The binder covers a mostly helical surface of the bacterial endoribonuclease HigB. One target helix offers leucines and threonines among charged side chains, and beside it lie the end of a second helix and the loop that follows. The binder is a helical miniprotein of 65 residues.

Target sequence: MIISYRHKGLELYATKGDRSKLQQSHVTKIRLILTRLDAARSPEQMNQVGYAFHSLKGNLEGFYAVKVSGNWRIIFRFEGENAADVDYIDYH

Starting binder sequence: MNYKSFFSNYSLESLEKEKASTLADIRRAAAGSDDYAAYFTPDNEMYVIYLQVAELFEEKKRAAQ

Predicted starting complex, target first:
């Protein structure tokens, strides 16, 4: 289960289907990532072909990232079997 | 895989829109490929999502009667 979001646009989409705060060309991939993340019970289940799954370091120690498109990523951590603090960021 | 939990709190209107948009995404991907029919099989995760959204929409529609 996803239990919390850091990104308001992701939260609006996830809870209401409102994609107005998201880049429209990304919505297809965001749907796949979020539905799979909600079904996942561990971060390693997000290690899918084409996702570029990896762990993060520094201020984001304990977070993982998967690729949406270009430099854009969905990042998340796990609290037990639940995904938490789900965010949508641009890698520069 | 069970994706229904993600959509479980969507309104009937939001489920209808999500159903339509998921189907449109599958059709767009299939149209750009050499194997249109392969996109409408359980091997395609987006198709599995579409079917589960459609089922949830019908369940909620019945519950609202």
């Amino acid at each position: 289960m996803i239990i919390s979001y850091r990104h308001k646009g992701l939260e609006l989409y996830a809870t209401k289907g409102d994609r107005s705060k998201l880049q429209q060309s990304h919505v297809t991939k965001i749907r796949l990532i979020l539905t799979r993340l909600d079904a996942a019970r561990s971060p390693e289940q997000m290690n899918q072909v084409g996702y570029a799954f990896h762990s993060l370091k520094g201020n984001l120690e304990g977070f993982y990232a998967v690729k949406v498109s270009g430099n854009w990523r969905i990042i998340f951590r796990f609290e037990g079997e639940n995904a938490a603090d789900v965010d949508y960021i641009d890698y520069h | 895989m069970n994706y229904k939990s993600f959509f479980s709190n969507y309104s009937l209107e939001s489920l209808e829109k999500e159903k339509a948009s998921t189907l449109a995404d599958i059709r767009r991907a299939a149209a750009g490929s050499d194997d249109y029919a392969a996109y409408f099989t359980p091997d395609n995760e987006m198709y599995v999502i579409y079917l589960q959204v459609a089922e949830l929409f019908e369940e909620k529609k019945r519950a609202a009667q």

All structures and binding outcomes here come from computation, not from measurement. Each mutant is made from the best design so far and compared with it, and every replacement is in the binder.

The binder's loop residue Y10 lies against target T15, K16 and G17 and hydrogen-bonds to the backbone of Y13. Does Y10W cost us anything in binding?

Result: No, it is predicted to gain binding, and Y10W is carried forward. The tryptophan covers target Y13, A14, K16 and G17, with a hydrogen bond to the backbone of A14. Its larger ring probably fits this helix end better while still supplying a donor.

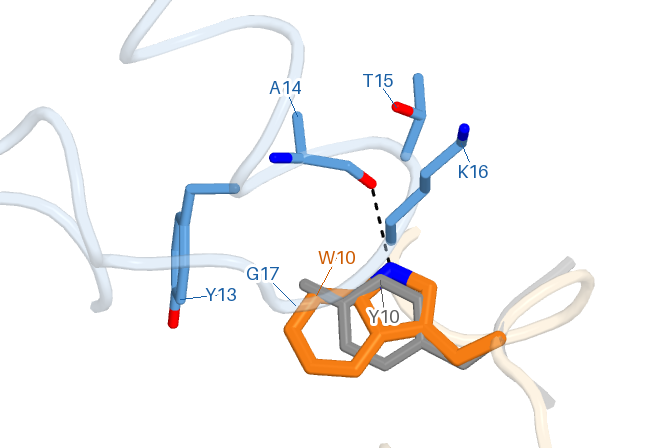
Y10W beside target Y13, A14, T15, K16 and G17, with the old side chain gray, the new one orange and target residues blue. Here and below, any dashes link polar atoms that lie close in one sampled model; the description keeps to bonds found in a majority of the models.

In the binder's second helix, T22 hydrogen-bonds to target R31; in its third, M46 touches target T28, R31 and L32. Is T22L with M46L positive, negative or null for affinity?

Result: Null, by prediction, so neither is kept. L22 rests against target R31, L46 reaches only T28, and binder I49 leaves target T35. New nonpolar contact may offset what is lost.

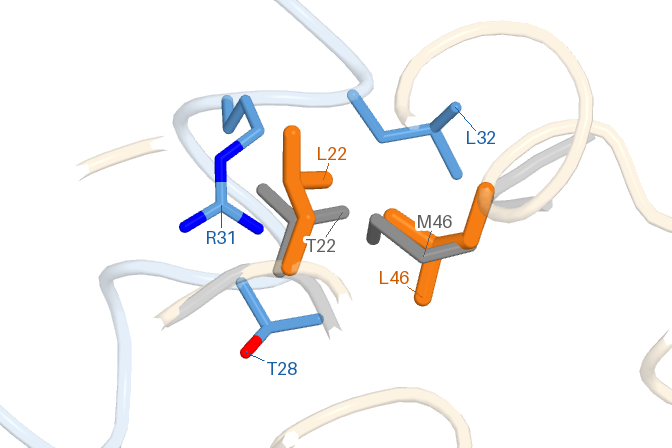
T22L and M46L with target T28, R31 and L32.

Binder M1 now has no lasting contact, while F7, in the first helix, touches target T35. Is it true that M1F with F7Y would leave binding unaffected?

Result: No, predicted binding rises, and both are carried forward. F1 lies against target R36 and A39, Y7 stays on T35, and binder E18 settles against target R31. The added coverage may help, though this pair cannot show which replacement matters.

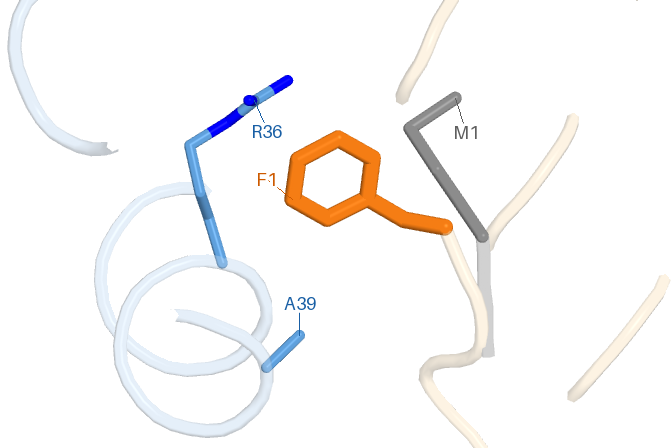
M1F with target R36 and A39.

Binder Y7 sits against target T35. With the reversal Y7F, is binding tightened or loosened?

Result: Seemingly neither in the model, and Y7 stays. Phenylalanine also meets target T35, while binder E18 trades its close fit against target R31 for a salt bridge to R19. The tyrosine hydroxyl appears dispensable here.

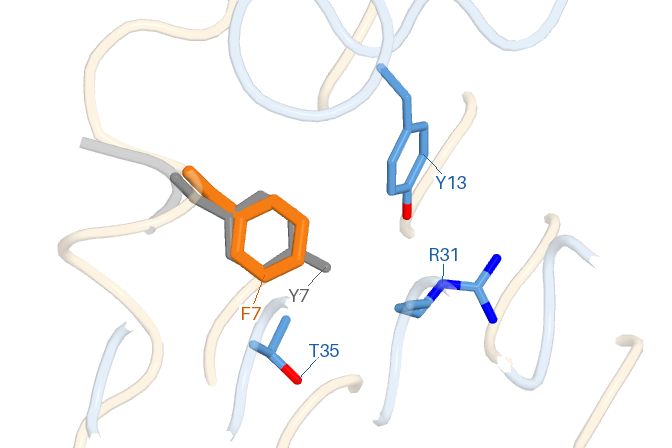
Y7F with target Y13, R31 and T35.

D25, in the binder's second helix, touches and hydrogen-bonds to target T28 and forms a salt bridge with R31. Does D25K cost any binding?

Result: Yes, much predicted binding is lost, and D25 stays. Lysine still touches target T28 but makes neither polar interaction, and binder S21 loses its hydrogen bond to target R19. A positive charge probably suits this arginine-bearing patch poorly, removing an attraction and risking repulsion.

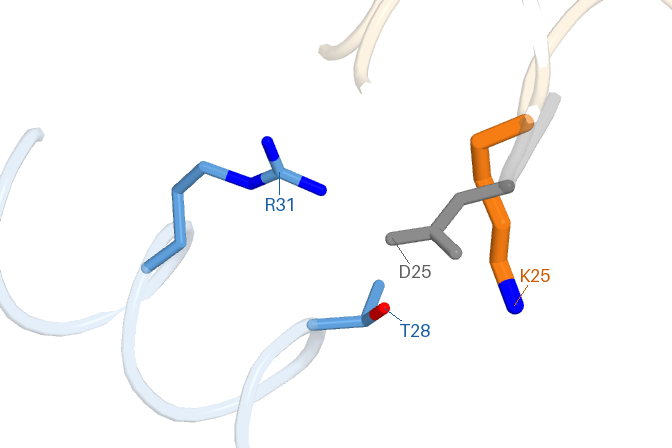
D25K with target T28 and R31.

F6, in the binder's first helix, nestles among target Y13, A14, L34, T35 and D38, with a backbone hydrogen bond to D38. How does F6Y rate for affinity: positive, negative or null?

Result: Most likely null, as computed, so F6 stays. Tyrosine keeps those neighbours except Y13, but the backbone bond disappears, as does the bond from binder S5 to target D38. The site seems to accept a hydroxyl without rewarding it.

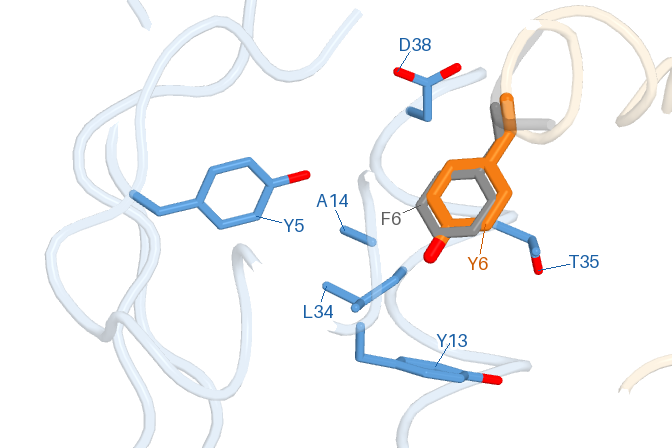
F6Y with target Y5, Y13, A14, L34, T35 and D38.

S5, in the binder's first helix, hydrogen-bonds to target D38, and the binder's loop residue Y39 makes no consistent contact. Would S5N with Y39H leave binding unaffected?

Result: No, binding is predicted to rise, and both join the best design so far. N5 only grazes target M1 and D38, and H39 still has no stable target partner. The contacts do not explain the gain, and neither replacement can be credited alone.

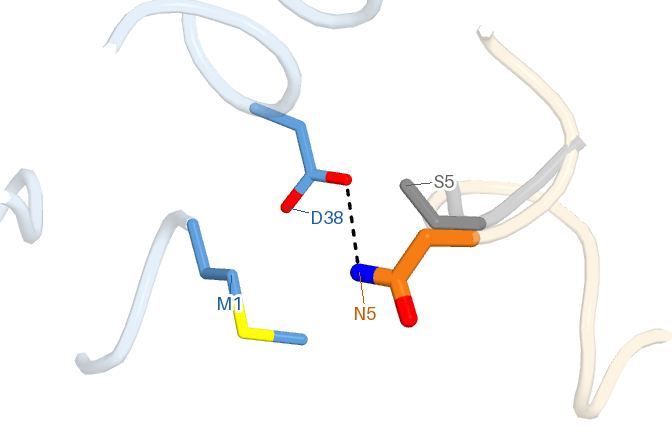
S5N with target M1 and D38.

The binder's loop residue N9 brushes target T15. Its second-helix E18 lies against target Y13 and R31, hydrogen-bonding to the former and forming a salt bridge with the latter. With N9Y and E18D, is binding tightened or loosened?

Result: Greatly loosened, by the look of the model, and both are dropped. Y9 still only brushes target T15, and D18 keeps just the salt bridge. Binder F6, M46 and I49 lose contact with target Y13, R31 and T35, respectively. Aspartate may be too short to serve both of glutamate's partners, although N9Y could share the blame.

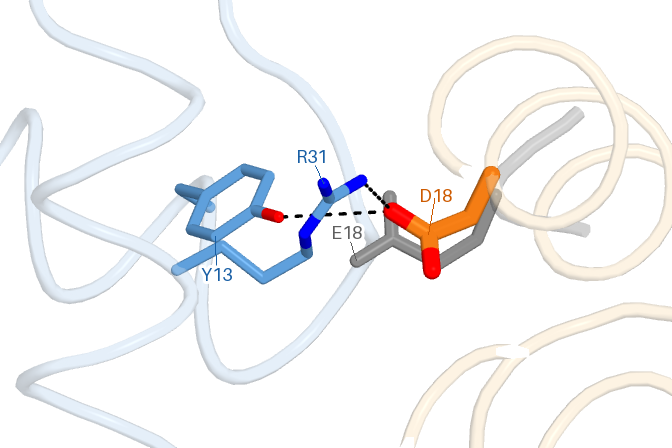
E18D with target Y13 and R31.

N2, in the binder's opening loop, makes only glancing contact with target A39. Does N2H cost us anything?

Result: No cost; predicted binding holds, and N2 stays. Histidine finds no regular partner on the target, suggesting that this position contributes little.

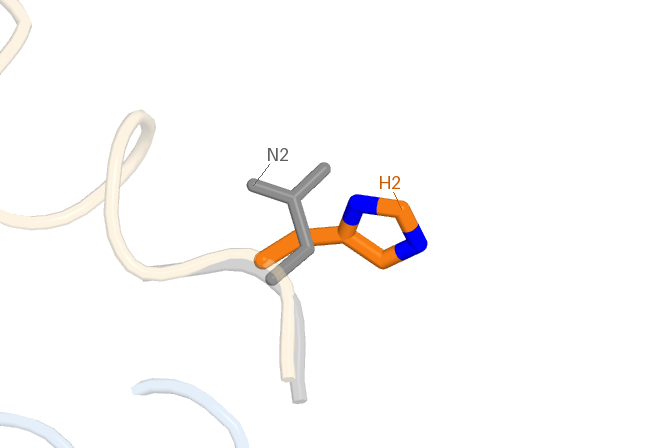
N2H, with no target residue close enough to be drawn.

In the binder's third helix, E45 touches target L32 and forms a salt bridge with R36, while M46 meets target R31 and L32. Is E45L with M46L positive, negative or null for affinity?

Result: Negative, by prediction, and neither is kept. Both leucines touch target L32, and L46 exchanges R31 for T28. The salt bridge goes, and binder F1 leaves target A39. Since M46L is tolerated alongside T22L, losing a polar side chain at 45 may be the cause, but this mutant does not isolate it.

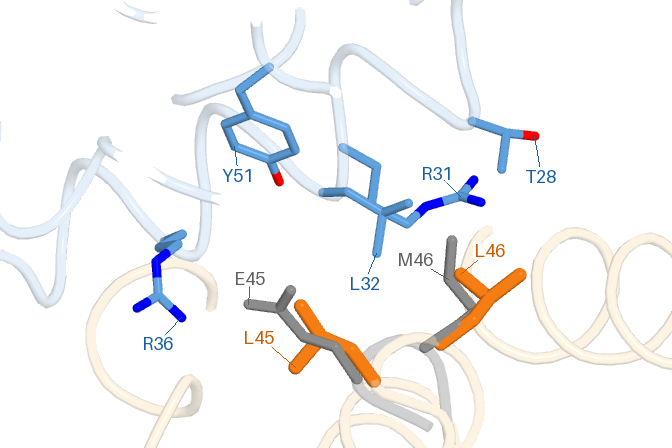
E45L and M46L with target T28, R31, L32, R36 and Y51.

Binder M46 lays a flexible, nonpolar chain against target R31 and L32. Is it true that M46D would leave binding unaffected?

Result: No, predicted binding drops sharply, and M46 stays. Aspartate touches target L32 and even gains a salt bridge to R31. However, binder E18 no longer fits closely against that arginine, S21 loses its hydrogen bond to it, and W10 leaves target K16. A short, charged group is probably costly to bury here and may disturb the arginine's other partners.

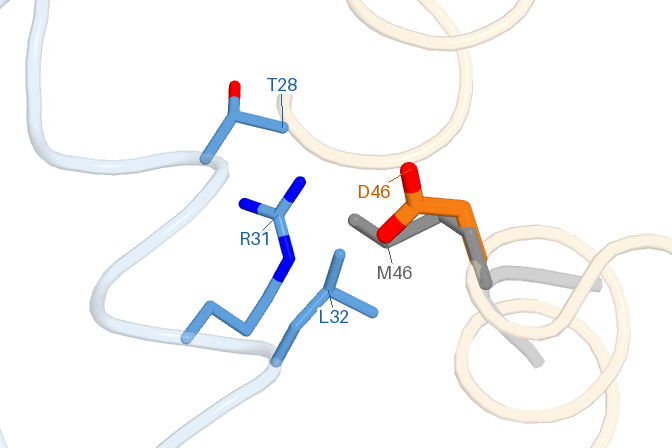
M46D with target T28, R31 and L32.

Binder F6 occupies the patch formed by target Y13, A14, L34, T35 and D38. Does F6L tighten or loosen binding?

Result: Seemingly neither, as modelled, so F6 remains. Leucine misses target Y13 but keeps the rest, including the backbone hydrogen bond to D38. Binder F1 and W10 pick up target Q45 and T15, respectively, and Y7 hydrogen-bonds to target T35. Hydrophobic bulk appears sufficient here, with or without a ring.

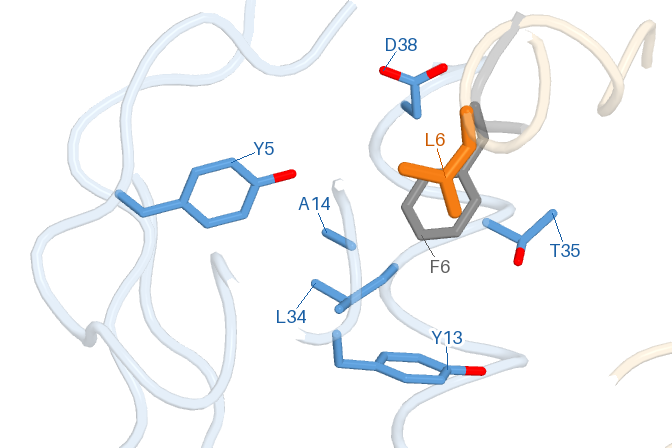
F6L with target Y5, Y13, A14, L34, T35 and D38.

Binder E18 links target Y13 and R31, and binder E45 touches target L32 and pairs with R36. Do E18L and E45I together cost any binding?

Result: Yes, predicted binding is lost, and both glutamates stay. L18 touches target R31 and I45 touches target R36, but the salt bridges and the hydrogen bond to Y13 vanish. Binder F1, F6 and W10 also lose target R36, Y13 and A14, respectively. Nonpolar contact seems a poor substitute at one or both positions.

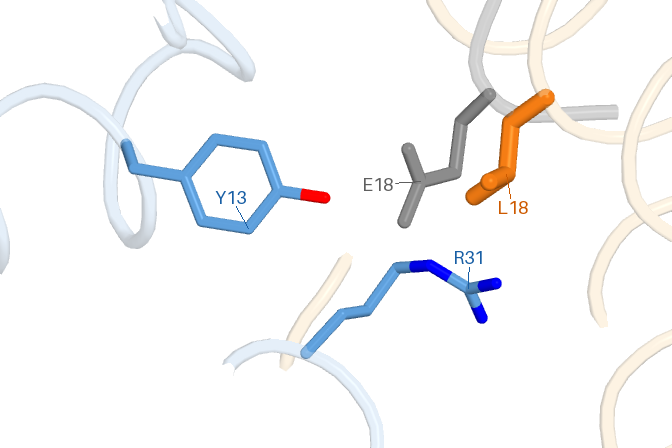
E18L with target Y13 and R31.

The binder's terminal F1 rests against target R36 and A39. How does the reversal F1M rate for affinity: positive, negative or null?

Result: Null is the prediction, and F1 stays. Methionine retains only target A39. Each half of the earlier M1F and F7Y pair can thus be undone separately with little effect, so that gain cannot be assigned to either alone.

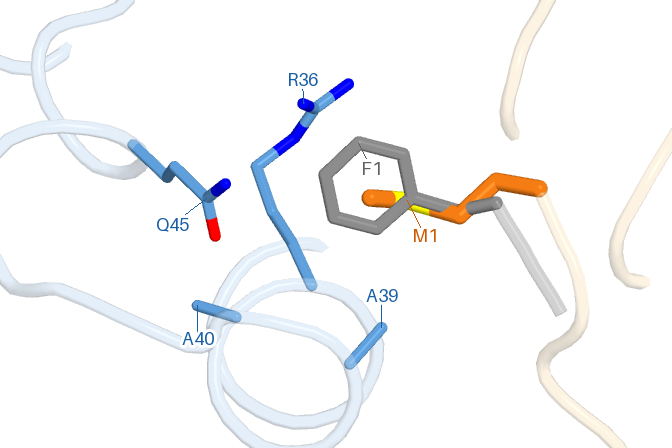
F1M with target R36, A39, A40 and Q45.

Binder W10 covers target Y13, A14, K16 and G17 and bonds to the A14 backbone. S21, in the binder's second helix, hydrogen-bonds to target R19 and R31. Would W10I with S21E leave binding unaffected?

Result: No, computed binding falls steeply, and both are discarded. I10 reaches only target K16, while E21 scarcely meets the arginines despite its complementary charge. Binder E18 and M46 also lose their close fit against target R31, and new contacts from binder F1, Y3 and Y7 do not compensate. The missing ring, a glutamate too long for its site, or both may be responsible.

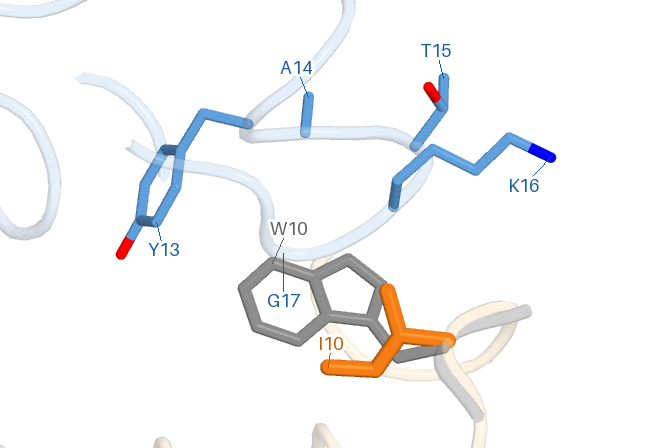
W10I with target Y13, A14, T15, K16 and G17.

Near the place where binder W10 covers target Y13, A14, K16 and G17, the binder's second-helix S14 hydrogen-bonds to the K16 backbone. With W10F and S14E, is binding tightened or loosened?

Result: Much loosened, by prediction, and neither is kept. F10 touches only target A14 and G17, and E14 leans on target K16. Both hydrogen bonds to the target backbone are gone, plausibly because neither new side chain is a donor. Their separate effects remain unknown.

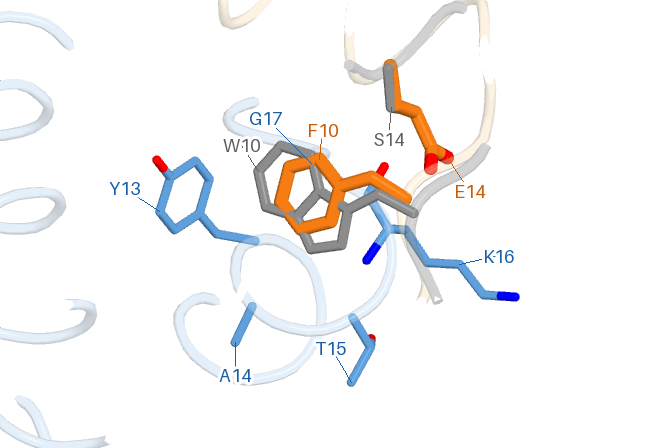
W10F and S14E with target Y13, A14, T15, K16 and G17.

Binder E45 touches target L32 and forms a salt bridge with R36. Does the charge reversal E45R cost us anything?

Result: No cost is predicted; binding holds, and E45 stays. Arginine lies along target L32 and R36 and hydrogen-bonds to Y51 and the L32 backbone. These bonds may offset the like charge of R36 nearby, so the salt bridge itself appears replaceable.

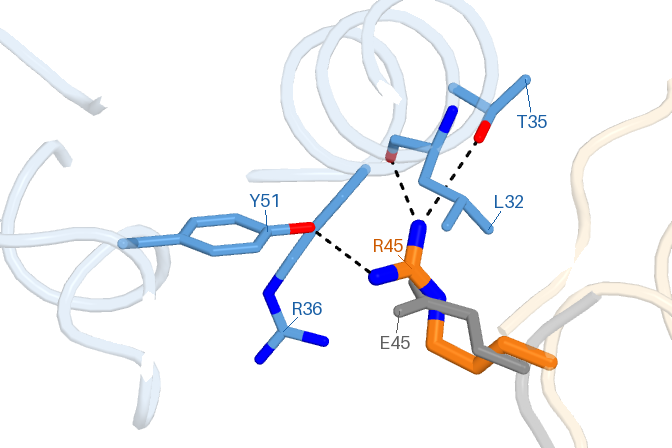
E45R with target L32, T35, R36 and Y51.

The best design overall is the one reached with S5N and Y39H, which also carries Y10W, M1F and F7Y. It is predicted to bind far better than the starting design, and its interface is modelled with confidence.

Final binder sequence: FNYKNFYSNWSLESLEKEKASTLADIRRAAAGSDDYAAHFTPDNEMYVIYLQVAELFEEKKRAAQ

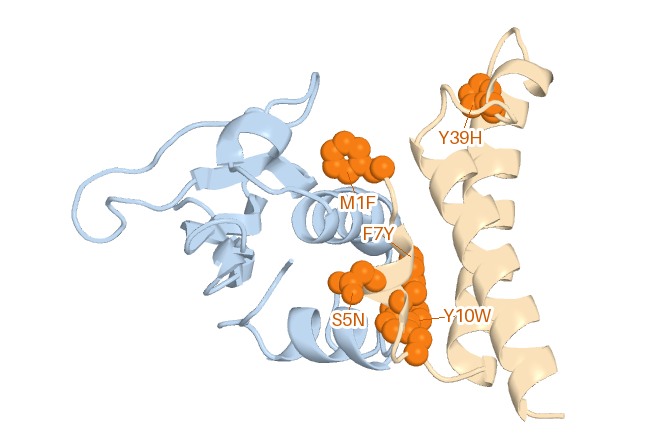
The whole final complex, with the target pale blue, the binder pale orange and the side chains that differ from the start as orange spheres.

The predictions favor a binder that surrounds target R31 with well-placed polar partners: E18, which also reaches target Y13; S21, which also reaches target R19; and D25, which also holds target T28. They favor tryptophan at binder position 10, a broad ring with a donor for the target backbone, accompanied by a small donor such as S14. Hydrophobic side chains suit position 6, where phenylalanine, tyrosine and leucine all serve, and position 46, where methionine meets target R31 and L32. Position 45 accepts a long polar side chain of either charge, and positions 1, 2 and 7 each tolerate the alternative tried. N5 and H39 are favored as a pair, for reasons the contacts leave open.

The predictions argue most directly against lysine at 25 and aspartate at 46. With less certainty, because the evidence comes from paired replacements, they also disfavor a shorter or nonpolar residue at 18, a side chain without a donor at 10, glutamate at 14 or 21, and a branched nonpolar residue at 45.